# A minibinder against ComK from Alkalibaculum bacchi

The binder covers a helical surface of the control of competence regulator ComK (YlbF/YmcA-like), where hydrophobic side chains lie among polar and charged ones. It has 81 residues and meets the target mainly through two helices and a C-terminal loop.

Target sequence, possibly one domain of the protein: MSLKAIGKAMAKELMETKEYQLMNKKRRELYAHPKLGTLVKNYEAKQVKIVNMAASPEKKQSLMTSLTKEYQGLLMTREMKEYRNAIDGFQKKTFAVFNELNVEISMIINQ

Starting binder: LTPFEAALQMLKNFAENLREILRVIKKALKEDEEEDDDDDDDDDDHHHHHHHIAAAVAAALRRIGKRIKRRRKAFRRFYFP

Here is the predicted structure of the unmutated complex.
């Protein structure tokens, strides 16, 4: 089995985690929300626009901070908080899996 | 990318990170072979070459780990300011 195949298998396993499933569930629920769904889609579209700007990282960070203030009403809702927490939770899980791999490789190398 | 899509991008990086580790291992093994071929009679260094390869791989793993940690911090700071 190649390292590429192992990497794909690890990615597949991460897509089967409760963290991945929760992130998807919260996204679907939020996007289907009668009022919040439009707000979230507009918010994320503005985030994508900032990401794609030909501007310095400092300028992009400033714009993203201002956008966050503009959308505080959305961001204070429970539904949006749960969605953002689920995204962070999945990223944290992915990072933890990478750290576990590094620990295991380091242990083998030091034998 | 939306925050959702950016979080998914870390999944796509698994294979790339494993290839980088393999590339570092192969380079360290190749350099170790070339050093052994050029040495006249330095057998004690042959036993220590295993530690040299391990050190090179450990350094690469630390670099990859730091890069991933920095990317996660940057993601949170940028998308969730």
């Amino acid at each position: 089995m190649s390292l590429k195949a192992i990497g794909k298998a690890m990615a597949k396993e991460l897509m089967e985690t409760k963290e991945y499933q929760l992130m998807n569930k919260k996204r679907r629920e939020l996007y289907a929300h009668p009022k919040l769904g439009t707000l979230v889609k507009n918010y994320e579209a503005k985030q994508v626009k900032i990401v794609n700007m030909a501007a310095s990282p400092e300028k992009k960070q400033s714009l993203m901070t201002s956008l966050t203030k503009e959308y505080q009403g959305l961001l204070m809702t429970r539904e949006m908080k749960e969605y953002r927490n689920a995204i962070d939770g999945f990223q944290k899980k992915t990072f933890a899996v990478f750290n576990e791999l590094n620990v295991e490789i380091s242990m083998i190398i030091n034998q | 990318l939306t925050p959702f899509e950016a979080a998914l991008q870390m999944l796509k990086n698994f294979a790339e990170n494993l290839r980088e580790i393999l590339r570092v291992i192969k380079k360290a093994l190749k350099e170790d072979e070339e050093e052994d071929d050029d040495d006249d009679d330095d057998d004690d260094d042959h036993h220590h070459h295993h530690h040299h390869i391990a050190a090179a791989v450990a350094a690469a793993l630390r670099r990859i780990g730091k890069r991933i940690k920095r990317r996660r911090k940057a993601f949170r700071r940028f998308y969730f300011p």

All structures and binding changes here are computed, and none is confirmed by measurement. Each variant is made from and compared with the template, the best design up to that point. Mutations are always in the binder.

## p.Arg76Pro

Binder Arg76, in helix 2, forms a salt bridge with target Asp88. The variant ranks lower and has no reliable pose. Proline cannot pair with the carboxylate and probably also distorts the helix.

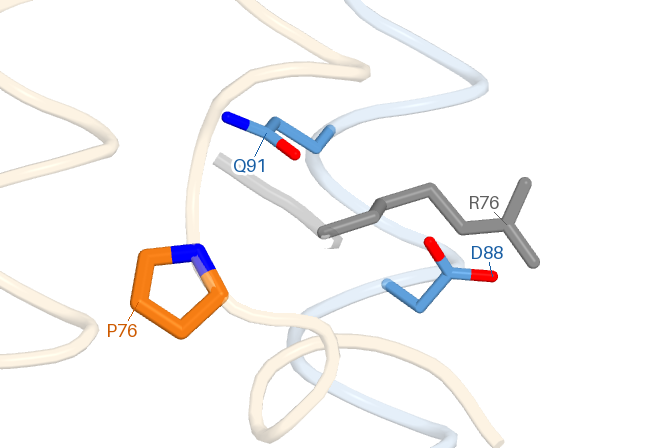
p.Arg76Pro overlaid on the template's pose near target Asp88 and Gln91, with the old side chain gray, the new one orange and target residues blue. Each close-up shows one of several predicted models, with close polar atoms joined by dashes; the text goes by what most predictions agree on, which may be fewer bonds.

## p.Phe4Ile/p.Arg76Glu/p.Phe80Met

Binder Phe4, in helix 1, rests on target Met23, Asn24 and Arg27. Arg76 pairs with target Asp88, and loop residue Phe80 lies against target Arg84 and Ile87. The result is a large predicted loss, with no dependable placement of the binder. Glutamate may repel Asp88, but the removal of two aromatic rings could matter as much.

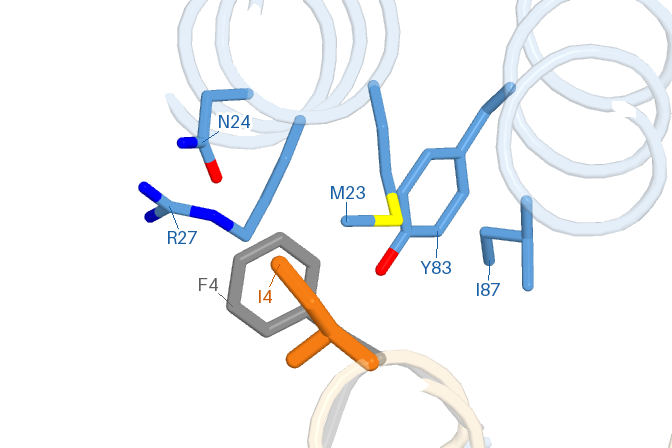
p.Phe4Ile beside target Met23, Asn24, Arg27, Tyr83 and Ile87.

## p.Phe4Leu/p.Leu18Met

In helix 1, Phe4 covers target Met23, Asn24 and Arg27, while Leu18 touches target Ile6. The calculation disfavors this pair and leaves the pose uncertain. Both replacements are hydrophobic, so side-chain shape may be the cause, at either position.

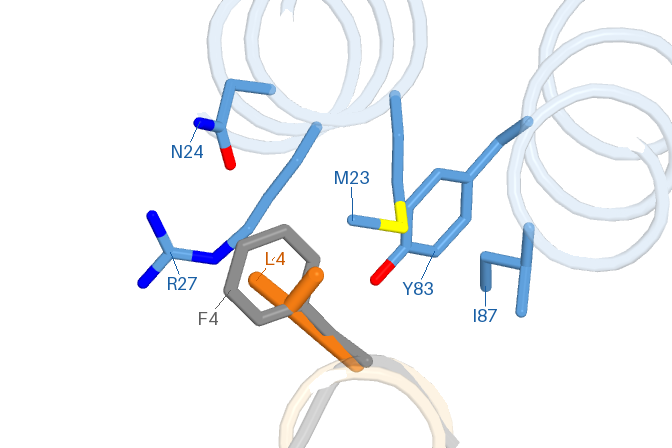
p.Phe4Leu beside target Met23, Asn24, Arg27, Tyr83 and Ile87.

## p.Phe75Lys

Phe75, in helix 2, sits against target Ile87 and Gln91. Predicted affinity is far lower, and no trustworthy pose emerges. A flexible, charged lysine is probably a poor substitute for a ring covering Ile87.

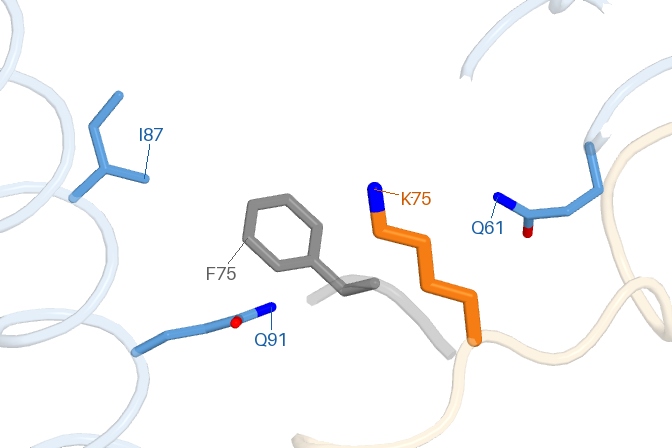
p.Phe75Lys overlaid on the template's pose near target Gln61, Ile87 and Gln91.

## p.Leu8Gln/p.Arg19Glu/p.Gly65Glu

In helix 1, Leu8 leans on target Tyr20 and Arg19 grazes target Lys4. Gly65, in helix 2, just reaches target Phe95. The ranking is essentially unchanged. Gln8 hydrogen-bonds to Tyr20, perhaps offsetting the lost packing, while Glu19 and Glu65 only brush target Lys4 and Asn102, respectively.

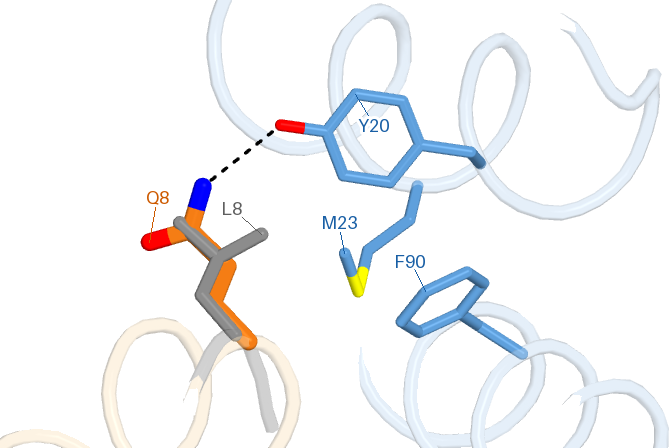
p.Leu8Gln beside target Tyr20, Met23 and Phe90.

## p.Phe4Met/p.Phe14Met

Phe4 contacts target Met23, Asn24 and Arg27, and Phe14, further along helix 1, contacts target Met10, Val97 and Phe98. Predicted affinity stays about level. Met4 retains Met23 and Arg27, Met14 meets target Thr94 and Phe98, and binder Leu8 gains target Phe90. Methionine's flexibility may let it approximate the rings' packing.

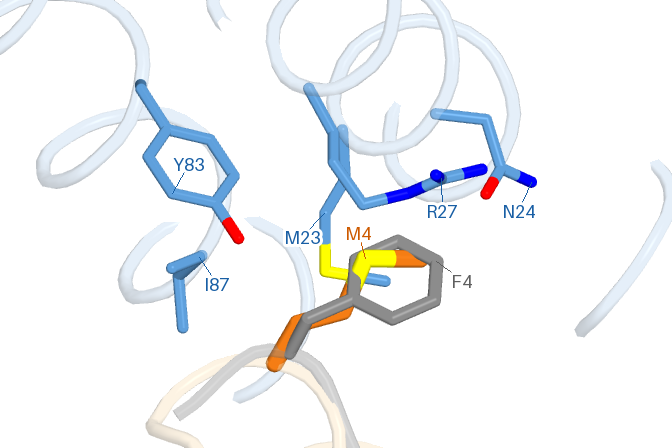
p.Phe4Met beside target Met23, Asn24, Arg27, Tyr83 and Ile87.

## p.Phe14Leu

Binder Phe14 lies among target Met10, Val97 and Phe98. The calculation shows no clear preference. Leucine keeps Met10 and Phe98, while binder Leu18 gains target Leu101 and binder Ile21 gains Phe98. An aromatic ring seems dispensable here.

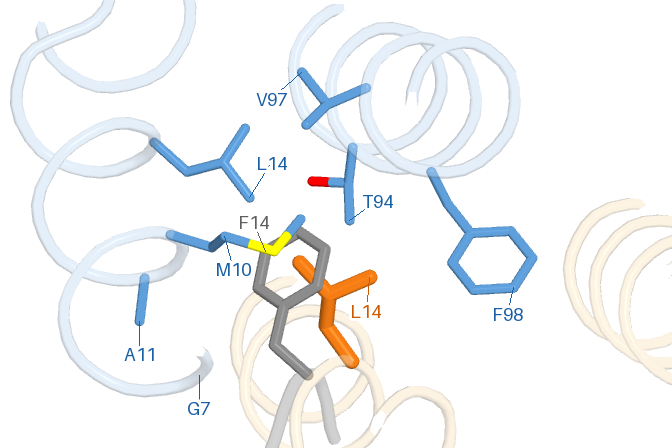
p.Phe14Leu among target Gly7, Met10, Ala11, Leu14, Thr94, Val97 and Phe98.

## p.Phe4Trp/p.Arg19Leu

Phe4 rests on target Met23, Asn24 and Arg27, and Arg19 skims target Lys4. This variant ranks higher and becomes the template. Trp4 lies against target Arg27 and Ile87 and hydrogen-bonds to target Tyr31, while Leu19 has no persistent contact. Binder Leu8 also gains target Phe90, and binder Arg72 hydrogen-bonds to target Gln91. The indole's broad face and NH donor offer a plausible explanation, though neither mutation is tested alone.

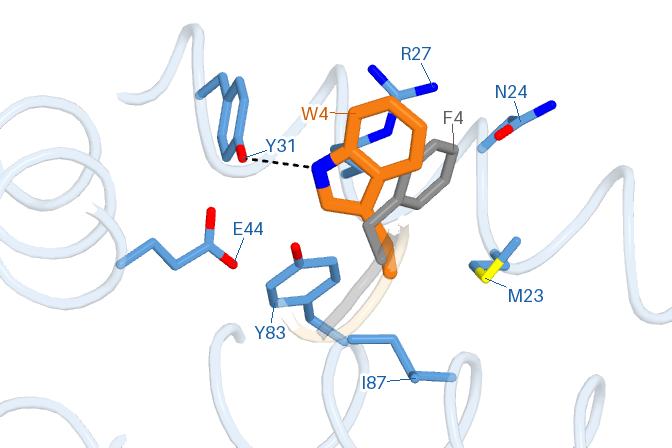
p.Phe4Trp among target Met23, Asn24, Arg27, Tyr31, Glu44, Tyr83 and Ile87.

## p.Ala15Ile

Ala15, in helix 1, makes only glancing contact with target Gly7. The mutation is expected to enhance affinity and is carried forward. Ile15 settles on target Gly7 and Ala11, probably filling space these small residues leave open. Nearby packing shifts: binder Ala7 gains target Phe90 and Gln91, binder Leu18 moves from target Ile6 to Met10, and binder Asn17 loses target Phe98.

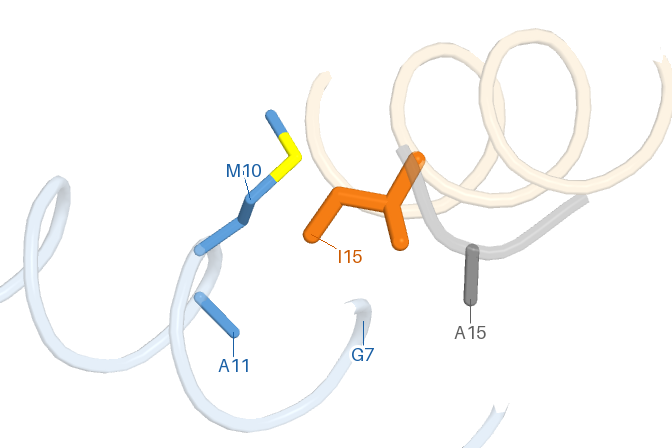
p.Ala15Ile beside target Gly7, Met10 and Ala11.

## p.Leu29Tyr

Leu29, in helix 1, has no lasting contact with the target. The variant ranks alongside the template, which is retained. Tyrosine only grazes target Ile109, apparently too far out to add useful packing.

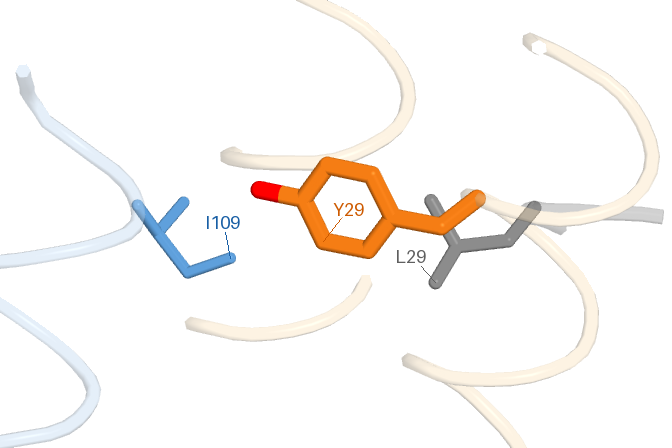
p.Leu29Tyr near target Ile109.

## p.Ile25Met/p.Phe75Ala/p.Phe80Ala

Ile25, in helix 1, brushes target Ile105. Phe75 covers target Ile87 and Gln91, and Phe80 covers target Arg84 and Ile87. The calculation strongly disfavors the combination. Met25 remains marginal, Ala75 loses steady contact, and Ala80 scarcely reaches Arg84. Binder Arg72 also loses its salt bridge to target Asp88. Stripping both rings from Ile87 probably outweighs the packing gained along helix 1.

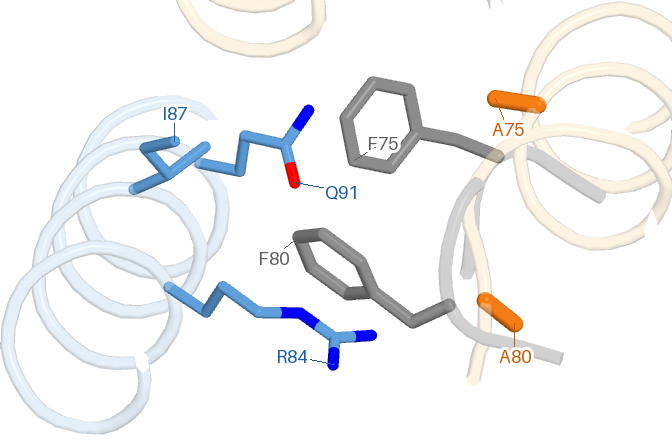
p.Phe75Ala and p.Phe80Ala near target Arg84, Ile87 and Gln91.

## p.Leu19Ala

In the current template, binder Leu19 lies against target Leu3 and Gly7. Shortening it gives a predicted loss. Alanine makes no stable contact, suggesting that leucine's reach now contributes at this hydrophobic patch.

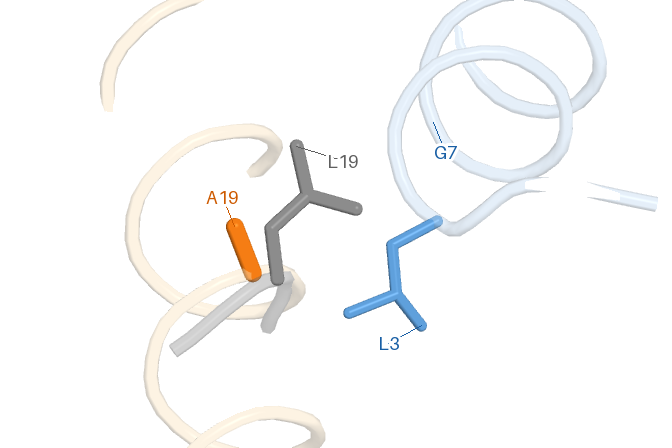
p.Leu19Ala near target Leu3 and Gly7.

## p.Arg23Lys

Arg23, in helix 1, rests against target Leu3. Predicted affinity hardly moves, and arginine stays. Lysine keeps the charge but only skims Leu3, so this contact probably contributes little.

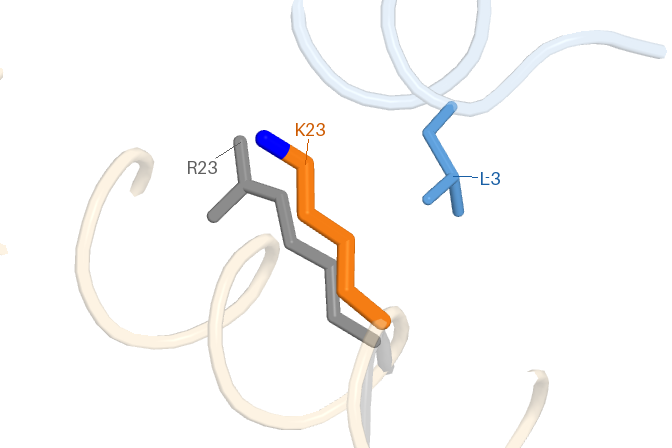
p.Arg23Lys near target Leu3.

## p.Leu61Ile

Leu61, in helix 2, touches target Asn102 and Ile105. This mutation is expected to reduce affinity. Isoleucine touches the same residues, so the contacts do not explain the result. Its β-branch may fit this helical position less well.

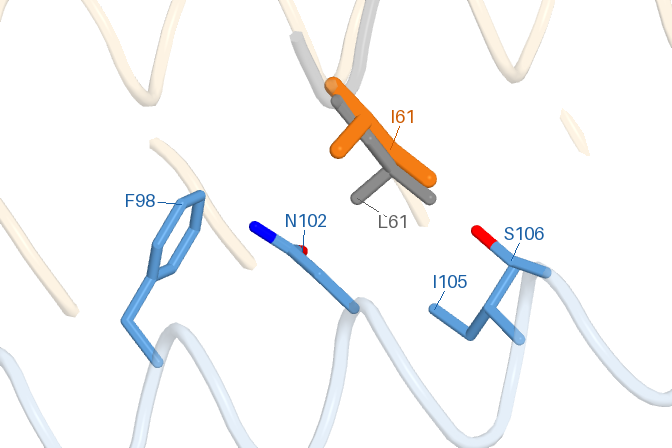
p.Leu61Ile beside target Phe98, Asn102, Ile105 and Ser106.

## p.Ile68Tyr

Ile68, in helix 2, sits on target Phe95 and Phe98. The calculation favors the variant, making it the template. Tyr68 lies along target Gln91, Thr94 and Phe95 and hydrogen-bonds to the Gln91 backbone. A ring tipped with a hydroxyl seems to suit this partly polar site, even though binder Phe14 loses target Met10 and Leu14.

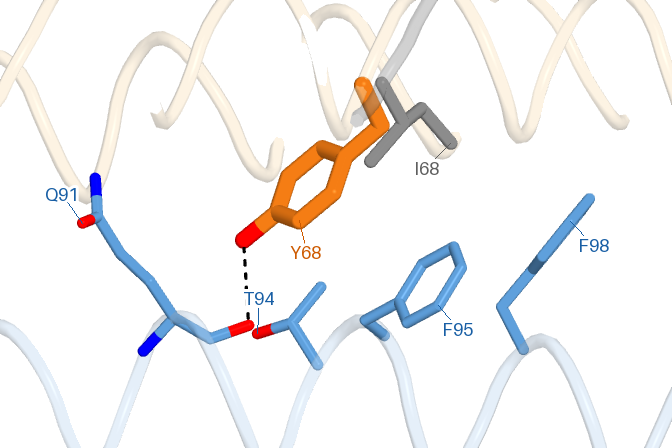
p.Ile68Tyr beside target Gln91, Thr94, Phe95 and Phe98.

## p.Phe14Leu/p.Ala54Val/p.Leu61Gln

Binder Phe14 now contacts target Thr94 and Phe98. In helix 2, Ala54 touches target Ile109, and Leu61 touches target Phe98, Asn102 and Ile105. Together the mutations give a predicted gain and are kept. Leu14 and Val54 preserve those partners, and binder Ile25 gains Ile109. Gln61 hydrogen-bonds to target Ser106 and the Asn102 backbone. Since p.Phe14Leu alone is neutral in an earlier template, these bonds or valine's added bulk are likelier causes, but their effects cannot be separated.

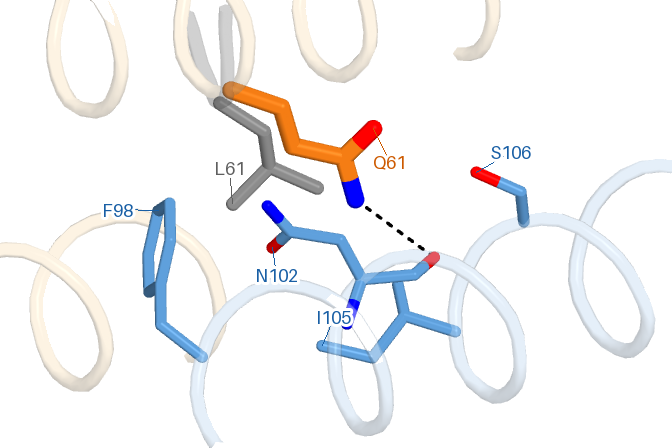
p.Leu61Gln beside target Phe98, Asn102, Ile105 and Ser106.

## The resulting design

The best design overall carries p.Phe4Trp/p.Phe14Leu/p.Ala15Ile/p.Arg19Leu/p.Ala54Val/p.Leu61Gln/p.Ile68Tyr. It ranks far higher than the starting binder, and its interface is predicted with confidence.

Final sequence: LTPWEAALQMLKNLIENLLEILRVIKKALKEDEEEDDDDDDDDDDHHHHHHHIVAAVAAAQRRIGKRYKRRRKAFRRFYFP

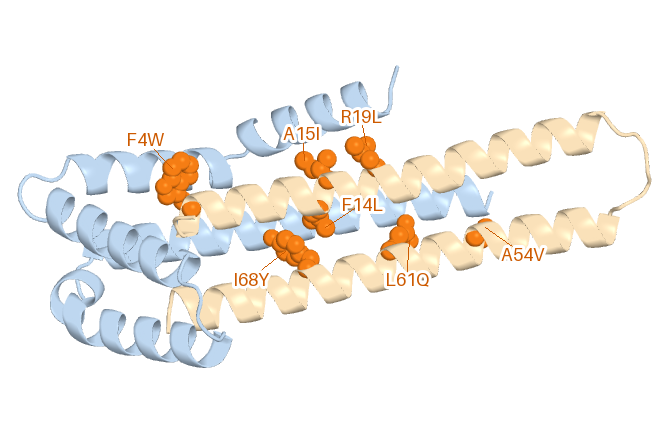
The whole final complex, with the target pale blue, the binder pale orange and side chains that differ from the start as orange spheres.

## What this target wants from a binder

The predictions favor hydrophobic side chains along binder helix 1 that are long enough to reach the target. Ile15 and Leu19 cover the patch around target Gly7, with leucines at binder positions 11, 14 and 18 continuing across target Phe90, Thr94 and Phe98. Position 14 does not appear to need a ring.

Near polar target groups, the favored designs combine packing with hydrogen bonding: binder Trp4 with target Tyr31, binder Tyr68 with the target Gln91 backbone, and binder Gln61 with target Asn102 and Ser106. Only Tyr68 among these is supported by a single mutation.

At the binder's C-terminal end, the predictions favor keeping Phe75 and, less certainly, Phe80 over target Ile87, with Arg72 and Arg76 facing target Asp88. They argue against lysine at binder position 75, proline at 76, alanine at 19 and isoleucine at 61. Glutamate at 76, alanines at 75 and 80, and isoleucine or leucine at 4 are also suspect, though seen only in combinations. The peripheral changes at 23 and 29 bring no predicted benefit.